# Side-chain substitutions in a nanobody designed against PqqD

The target was the pyrroloquinoline quinone biosynthesis peptide chaperone PqqD, from Alphaproteobacteria.

Target sequence: MTAQAPIGSDSKPRLPRGVRLKYDETRGEWLLLAPERVIKLDSIAVEILKRCDGNAGFDAIVDDLVAQFSAERGRVETDVRALLGELAAKRMVDL

Starting nanobody, numbered sequentially along the chain: QVQLVESGGGSVQPGESLRLSCQASGREFKIYDMAWYRQAPGKQRELVARIDISGYTGYGDSAWGRFTISRDNTRNTVYLQMTSLNVEDTAVYYCNGLESKLFSPGGGGDYWGRGTQVTVSS

Predicted starting complex, target first:
Amino acid sequence: MTAQAPIGSDSKPRLPRGVRLKYDETRGEWLLLAPERVIKLDSIAVEILKRCDGNAGFDAIVDDLVAQFSAERGRVETDVRALLGELAAKRMVDL
Amino acid sequence: QVQLVESGGGSVQPGESLRLSCQASGREFKIYDMAWYRQAPGKQRELVARIDISGYTGYGDSAWGRFTISRDNTRNTVYLQMTSLNVEDTAVYYCNGLESKLFSPGGGGDYWGRGTQVTVSS
């Protein structure tokens, strides 16, 4: 069980080896694929994970999403933190 | 909130083509996954086509190879180009918009237009 410390501003989230995004053309939906599980993603979750390349810091990811989607920063930060925390607990994101 | 208004429906003969449009208002269209559904009398509503915020598409079995969904984010419009129409395509066609719960102050939503009638008959 990963105890979830707050994601630091210098954290650089990334998808671990063997975890990837895939568009399922048959169902018209996005999937997050890992060796032992598959998760369906909504389109905004995909946009979050596209930015988790191991190079961008947490605050930079949030700032970019705020700019692109014209969304309220506090809400974007909360949602990104929750998604990445959930996926990190499932070992589908490295923080 | 978003309002969705369909247009372009009408009566056509088998083999003809028709283009449906769905105009979105009230919000930034580019953050919605969009779809067309249809419902014929006595049948369940079924997916015709979908297009996500990045432009990725999916099609229902009845539309495969004959219909094309597209979007124009500068006009806040999604289109359904229908070709090789047959009588089984007669239905009310509905525009659907799905706003993610993520980044949405109101918690997201599933939005529907009133529909536009398409009738294919000799």
């Amino acid at each position: 069980m990963t105890a979830q410390a707050p994601i630091g501003s210098d954290s650089k989230p990334r998808l671990p080896r063997g975890v990837r995004l895939k568009y399922d053309e048959t169902r018209g939906e996005w999937l997050l694929l890992a060796p032992e599980r598959v998760i369906k993603l909504d389109s905004i979750a995909v946009e979050i994970l596209k930015r988790c390349d191991g190079n961008a810091g947490f605050d930079a990811i949030v700032d970019d999403l705020v700019a692109q989607f014209s969304a309220e920063r506090g809400r974007v930060e909360t949602d990104v933190r929750a998604l990445l925390g959930e996926l990190a607990a499932k070992r589908m994101v490295d923080l | 909130q978003v309002q969705l208004v369909e247009s372009g429906g009408g009566s056509v003969q088998p083999g003809e083509s028709l283009r449906l449009s769905c105009q979105a208002s009230g919000r930034e269209f580019k953050i919605y996954d969009m779809a067309w559904y249809r419902q014929a009398p006595g049948k369940q509503r079924e997916l015709v086509a979908r297009i996500d915020i990045s432009g990725y598409t999916g099609y229902g079995d009845s539309a495969w190879g004959r219909f094309t969904i597209s979007r124009d984010n500068t006009r806040n419009t999604v289109y359904l180009q229908m070709t090789s129409l047959n009588v089984e395509d007669t239905a009310v066609y509905y525009c659907n918009g799905l706003e993610s719960k993520l980044f949405s102050p109101g918690g997201g939503g599933d939005y529907w237009g009133r529909g536009t009638q398409v009738t294919v008959s000799s």

Every structure here was predicted, and every binding outcome was inferred from those structures rather than measured.

## 1. Isoleucine in place of Leu98

Isoleucine in place of Leu98, in the binder's CDR3 loop, left predicted binding about the same. Neither side chain made a consistent contact with the target, which probably explains why the change in branching mattered little. Binder Ile31 picked up a contact with target Ile44, but the starting design remained the running best.

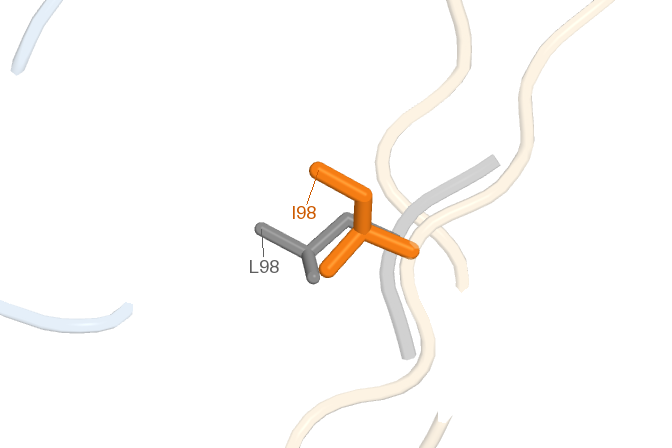
Isoleucine (orange) in place of binder Leu98 (gray), with no target residue (blue in other close-ups) near enough to be drawn. Each close-up shows one of several predicted models, with close polar atoms joined by dashes; some don't hold up in repeat predictions, and the text doesn't count them.

## 2. Substitutions at 52, 56, 103 and 105

This mutant had serine in place of both Asp52 and Tyr56 in CDR2, with threonine in place of Phe103 and tyrosine in place of Pro105 in CDR3. It was far less likely to bind, by the model, and was dropped.

Binder Asp52 had hydrogen-bonded to target Trp30, binder Tyr56 had rested against target Tyr23 and Trp30, and binder Phe103 had sat among hydrophobic residues of the target's helices. Binder Pro105 had only grazed target Arg75. The mutant could not be placed reliably. Losing aromatic surface was a plausible cause, but no substitution could be singled out.

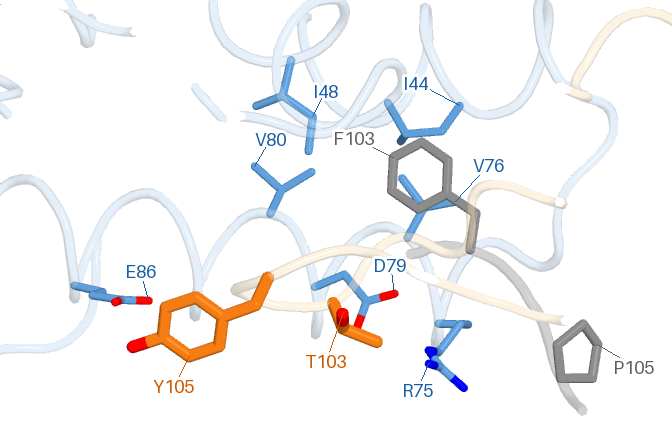
Threonine and tyrosine in place of binder Phe103 and Pro105, overlaid on the earlier pose near target Ile44, Ile48, Arg75, Val76 and Asp79.

## 3. Leucine in place of Ile31

With leucine in place of Ile31 in CDR1, the nanobody was predicted to bind better, and this mutant became the running best. Isoleucine had leaned on target Phe69, whereas leucine reached both Phe69 and Ile44. Moving the branch farther from the backbone may have let it span these hydrophobic side chains more comfortably. The gain came even though binder Ile53 lost contact with target Glu47 and binder Ser54 lost its hydrogen bond to target Lys50.

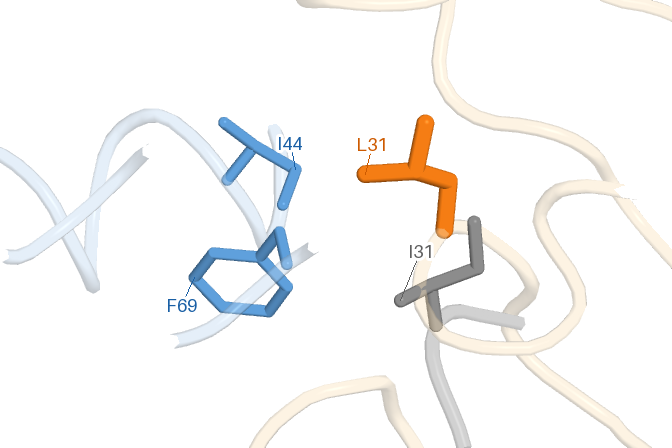
Leucine in place of binder Ile31, beside target Ile44 and Phe69.

## 4. Tyrosine in place of Leu102

The predicted effect of tyrosine in place of Leu102 in CDR3 was neutral, so leucine stayed. The ring kept leucine's contacts with target Ile44, Ala45 and Asp79 and extended to Asp42, while binder Lys30 lost a hydrogen bond to target Ser70. The site appeared to have room for a larger residue without rewarding it.

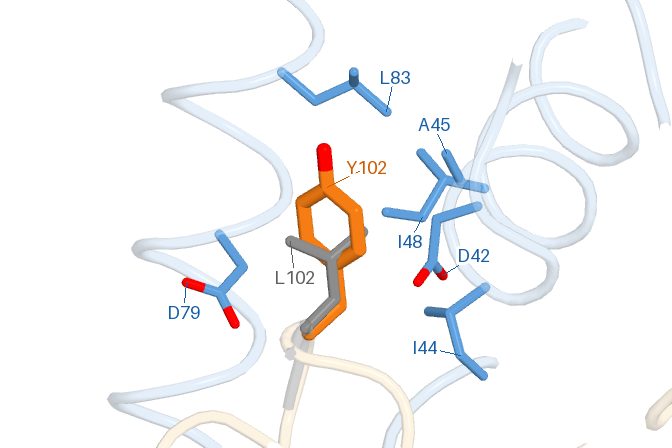
Tyrosine in place of binder Leu102, near target Asp42, Ile44, Ala45 and Asp79.

## 5. Valine in place of Phe103

Valine in place of Phe103 in CDR3 was expected to hurt badly and was not kept. Phenylalanine had nestled among target Ile44, Ile48, Leu65, Phe69, Ala71, Val76, Asp79 and Val80, a largely hydrophobic pocket between helices. With valine, no dependable binding arrangement emerged. Although also hydrophobic, valine was probably too short to fill the space the ring had occupied.

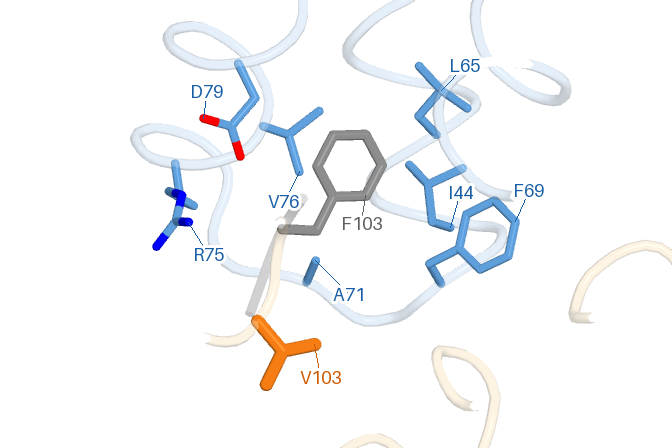
Valine in place of binder Phe103, overlaid on the earlier pose among target Ile44, Leu65, Phe69 and Val76.

## 6. Methionine in place of Phe103

The binder with methionine in place of Phe103 was predicted to bind far worse than the running best, which kept its phenylalanine. Methionine preserved the backbone hydrogen bond to target Asp79 and still touched target Ile44, Phe69 and Val76, but no longer reached Ile48, Leu65, Ala71 or Val80. A flexible, slender chain seemed a poor replacement for a broad, rigid ring, even though binder Ile53 regained contact with target Glu47.

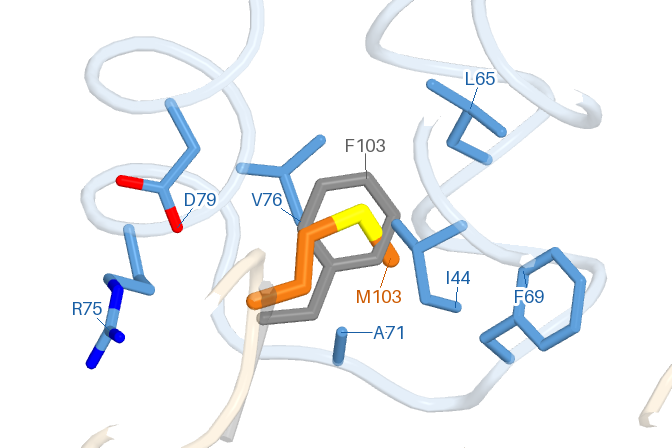
Methionine in place of binder Phe103, among target Ile44, Leu65, Phe69, Val76 and Asp79.

## 7. Phenylalanine in place of Tyr56

Phenylalanine in place of Tyr56 in CDR2 made the nanobody about as likely to bind, by the model, and was not adopted. Either ring lay against Tyr23 and Trp30 on the target's strands, suggesting that the hydroxyl contributed little. Elsewhere, the hydrogen bond from binder Lys30 to target Ser70 disappeared without evident cost.

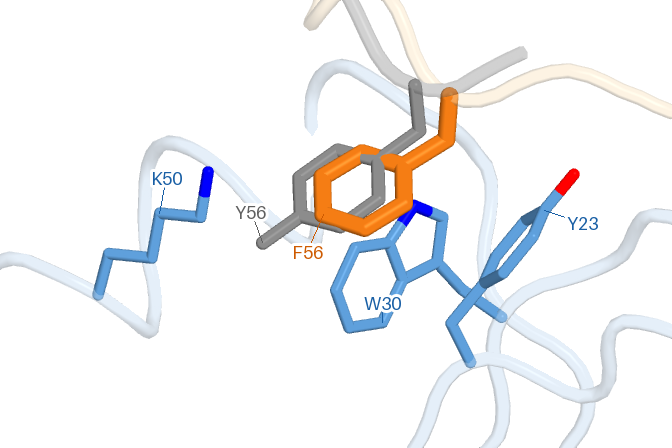
Phenylalanine in place of binder Tyr56, beside target Tyr23, Trp30 and Lys50.

## 8. Alanine in place of Ser54

Alanine in place of Ser54 in CDR2 was expected neither to help nor to hurt, and the running best stood. Serine had hydrogen-bonded to target Glu47, while alanine, lacking the hydroxyl, merely brushed target Glu47 and Lys50. That bond may have been worth little, as often happens when water can satisfy the same polar groups.

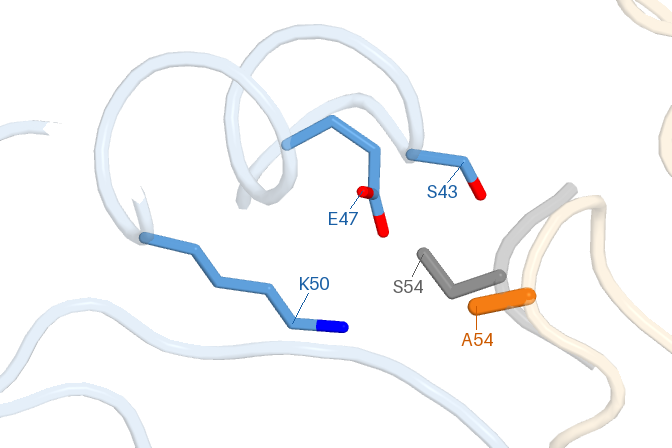
Alanine in place of binder Ser54, near target Ser43, Glu47 and Lys50.

## 9. Substitutions at 33, 56, 57 and 102

Leucine in place of both Asp33 (CDR1) and Tyr56 (CDR2) came with phenylalanine in place of Thr57 (CDR2) and tyrosine in place of Leu102 (CDR3). The predicted effect was strongly negative, and none was retained.

Binder Leu33 could not make aspartate's hydrogen bond to target Ser43, and binder Ser54 lost its bond to target Glu47. Binder Leu56 still met target Tyr23 and Trp30, and binder Phe57 kept the backbone bond to target Tyr23. Binder Tyr102, neutral on its own earlier, added contacts with target Asp42 and Leu83. The loss at position 33 was a reasonable suspect, but it was not tested alone.

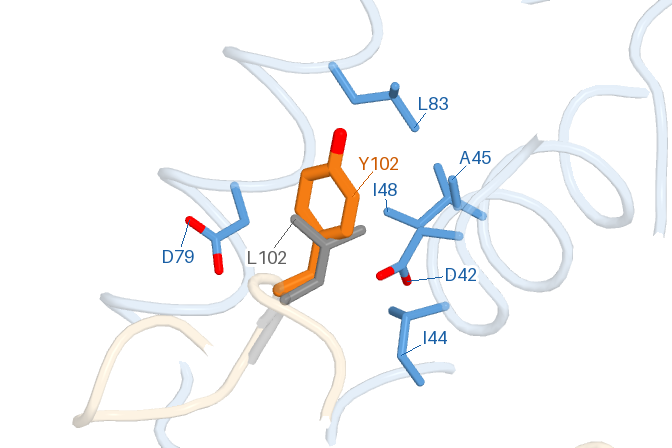
Tyrosine in place of binder Leu102, near target Asp42, Ile44, Ala45, Asp79 and Leu83.

## 10. Asparagine in place of Glu28

Asparagine in place of Glu28 in CDR1 was expected to help, and it joined Leu31 in the running best. Glutamate had found no lasting partner, whereas asparagine hydrogen-bonded to the backbone of target Phe69 and Ser70, where a helix gives way to a loop. An amide can donate hydrogen bonds as well as accept them, which probably suited this backbone better than a longer, charged side chain.

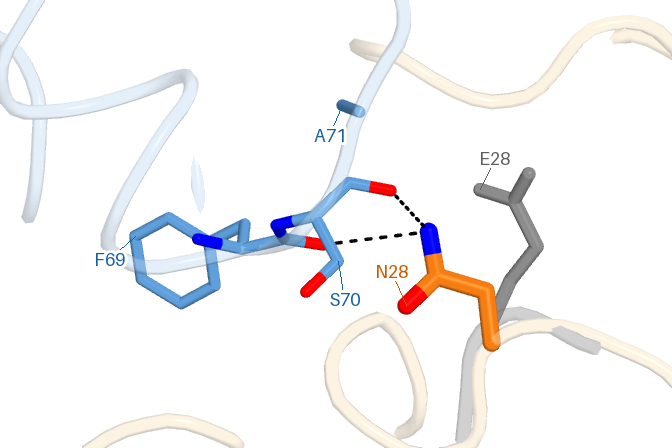
Asparagine in place of binder Glu28, beside target Phe69, Ser70 and Ala71.

## 11. Glycine in place of Ser100

With glycine in place of Ser100 in CDR3, the nanobody was much less likely to bind, by the model, so serine stayed. Serine had hydrogen-bonded to target Asp42 and touched target Ile44, and glycine did neither. Binder Phe103 also lost contact with target Phe69 and Ala71, although binder Ile53 gained one with target Glu47. Serine may therefore have helped position the loop carrying the ring, which flexible glycine could have loosened.

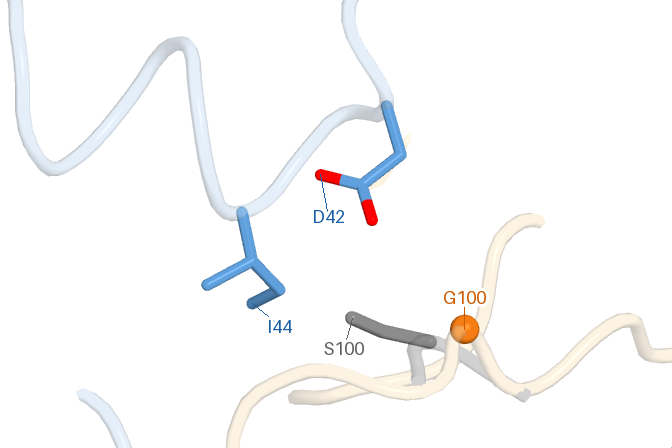
Glycine in place of binder Ser100, near target Asp42 and Ile44.

## 12. Aspartate in place of Leu31

Aspartate in place of Leu31 in CDR1 had a large negative predicted effect and was discarded. Leucine had bridged target Ile44 and Phe69, and the mutant yielded no trustworthy complex. Pressing a carboxylate against those nonpolar side chains would probably strip away its water without offering a polar partner in return.

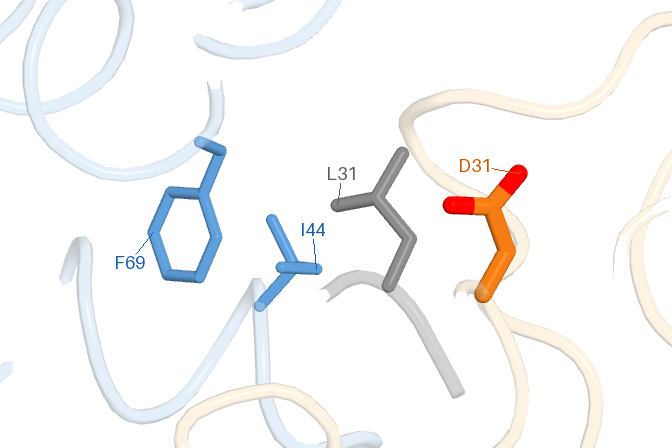
Aspartate in place of binder Leu31, with target Ile44 and Phe69.

## 13. Substitutions at 33, 53, 57 and 102

Here the binder carried phenylalanine in place of both Asp33 and Ile53, alanine in place of Thr57 and serine in place of Leu102, spanning all three CDRs. It was predicted to bind far worse and was set aside.

In the running best, binder Asp33 had bonded to target Ser43, and the backbone of binder Thr57 to target Tyr23. Binder Ile53 had covered target Ser43, Ile44 and Phe69, while binder Leu102 had covered target Asp42, Ile44, Ala45 and Asp79. The mutant's placement was too uncertain to interpret. Crowding by the new rings or lost hydrophobic cover could each have contributed.

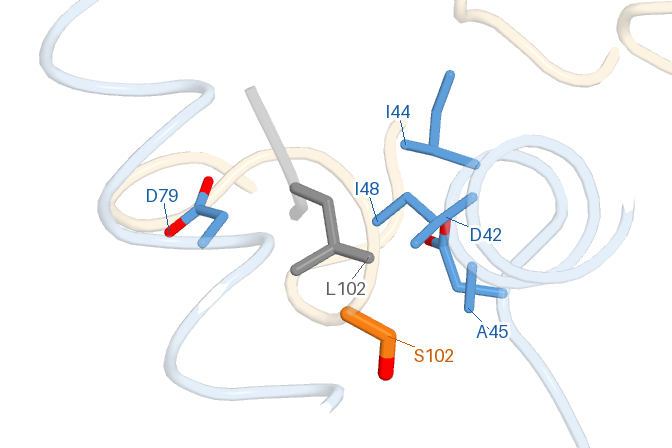
Serine in place of binder Leu102, overlaid on the earlier pose near target Asp42, Ile44, Ala45 and Asp79.

## 14. Isoleucine in place of Phe103

Isoleucine in place of binder Phe103 was expected to hurt severely, leaving the running best unchanged. Where the ring had filled the pocket between the target's helices, isoleucine gave no reliable pose. Together with valine and methionine, it suggested that the pocket needed phenylalanine's size and flat shape as well as its hydrophobicity.

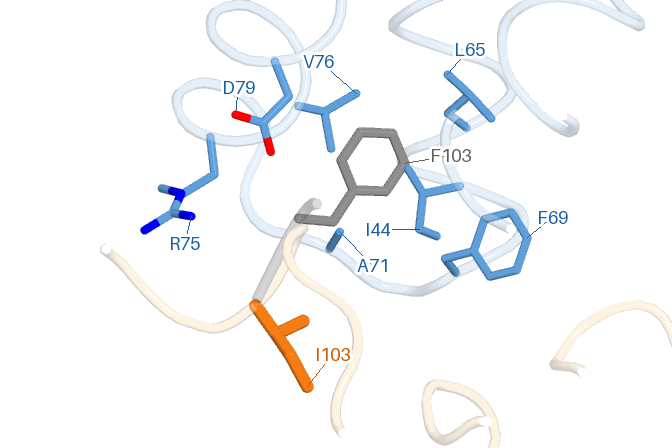
Isoleucine in place of binder Phe103, with target Ile44, Leu65, Phe69 and Val76.

## 15. Substitutions at 28, 31, 50 and 54

CDR1 received aspartate in place of Asn28 and isoleucine in place of Leu31, while CDR2 received tyrosine in place of Arg50 and asparagine in place of Ser54. By the model, this mutant was far less likely to bind, and it was not carried forward.

Binder Asp28 lost the bonds to the target backbone and only skimmed target Ser70, while binder Ile31 still touched target Ile44 and Phe69. Binder Tyr50 stayed against target Gly28 and bonded to target Tyr23, which lost its bond to binder Thr57. Binder Asn54 kept a bond to target Glu47, added one to Trp30 and touched Val46. Undoing both earlier gains may have outweighed these new contacts, though the effects could not be separated.

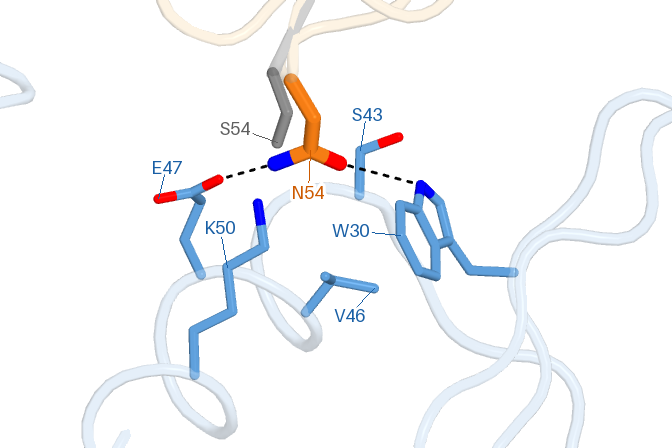
Asparagine in place of binder Ser54, near target Trp30, Val46 and Glu47.

## 16. Substitutions at 32, 56, 58 and 110

This mutant combined phenylalanine in place of Tyr32 (CDR1), asparagine in place of Tyr56 and alanine in place of Gly58 (CDR2), and asparagine in place of Asp110 (CDR3). It was predicted to bind better and became the running best.

Binder positions 32 and 110 had no persistent target contact before or after. Binder Asn56 kept tyrosine's contact with target Tyr23 but lost Trp30. Binder Ala58 lightly touched target Tyr23, Glu25, Arg27 and Gly28, where glycine had grazed only Tyr23. These contacts did not explain the gain, and no single substitution could be credited.

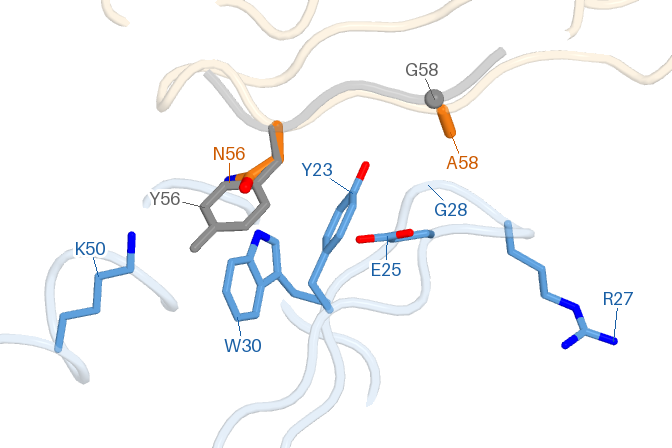
Asparagine and alanine in place of binder Tyr56 and Gly58, near target Tyr23, Glu25, Arg27, Gly28 and Trp30.

## What the target wants from a binder

Mutant 16 was the best design overall and was predicted to bind far better than the start. It carried Asn28, Leu31, Phe32, Asn56, Ala58 and Asn110.

Final sequence: QVQLVESGGGSVQPGESLRLSCQASGRNFKLFDMAWYRQAPGKQRELVARIDISGNTAYGDSAWGRFTISRDNTRNTVYLQMTSLNVEDTAVYYCNGLESKLFSPGGGGNYWGRGTQVTVSS

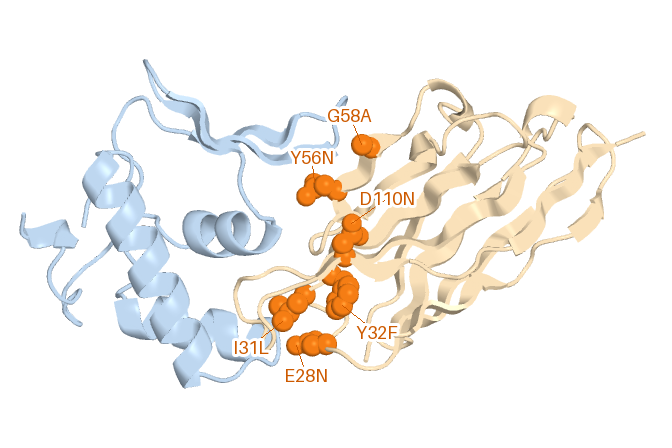
The final complex, with the target pale blue, the binder pale orange and side chains that differ from the start as orange spheres.

The predictions favor a hydrophobic center: binder Phe103 in the pocket between the target's helices, and binder Leu31 across target Ile44 and Phe69. Binder Ile53 and Leu102 extend this cover, with tyrosine tolerated at 102.

Around that center they favor short polar side chains, particularly binder Ser100 at target Asp42 and binder Asn28 at the backbone of target Phe69 and Ser70. Binder Asp33 and Asp52 also kept their hydrogen bonds, though neither was changed alone. The binder's backbone supplied further bonds, from Thr57 to target Tyr23 and from Lys101 and Ser104 to target Arg75. Binder positions 54 and 56 appeared more forgiving.

On the binder, the predictions argue against aliphatic replacements for Phe103, a negative charge at 31 and glycine at 100. Extra contacts alone did not reliably improve predicted binding.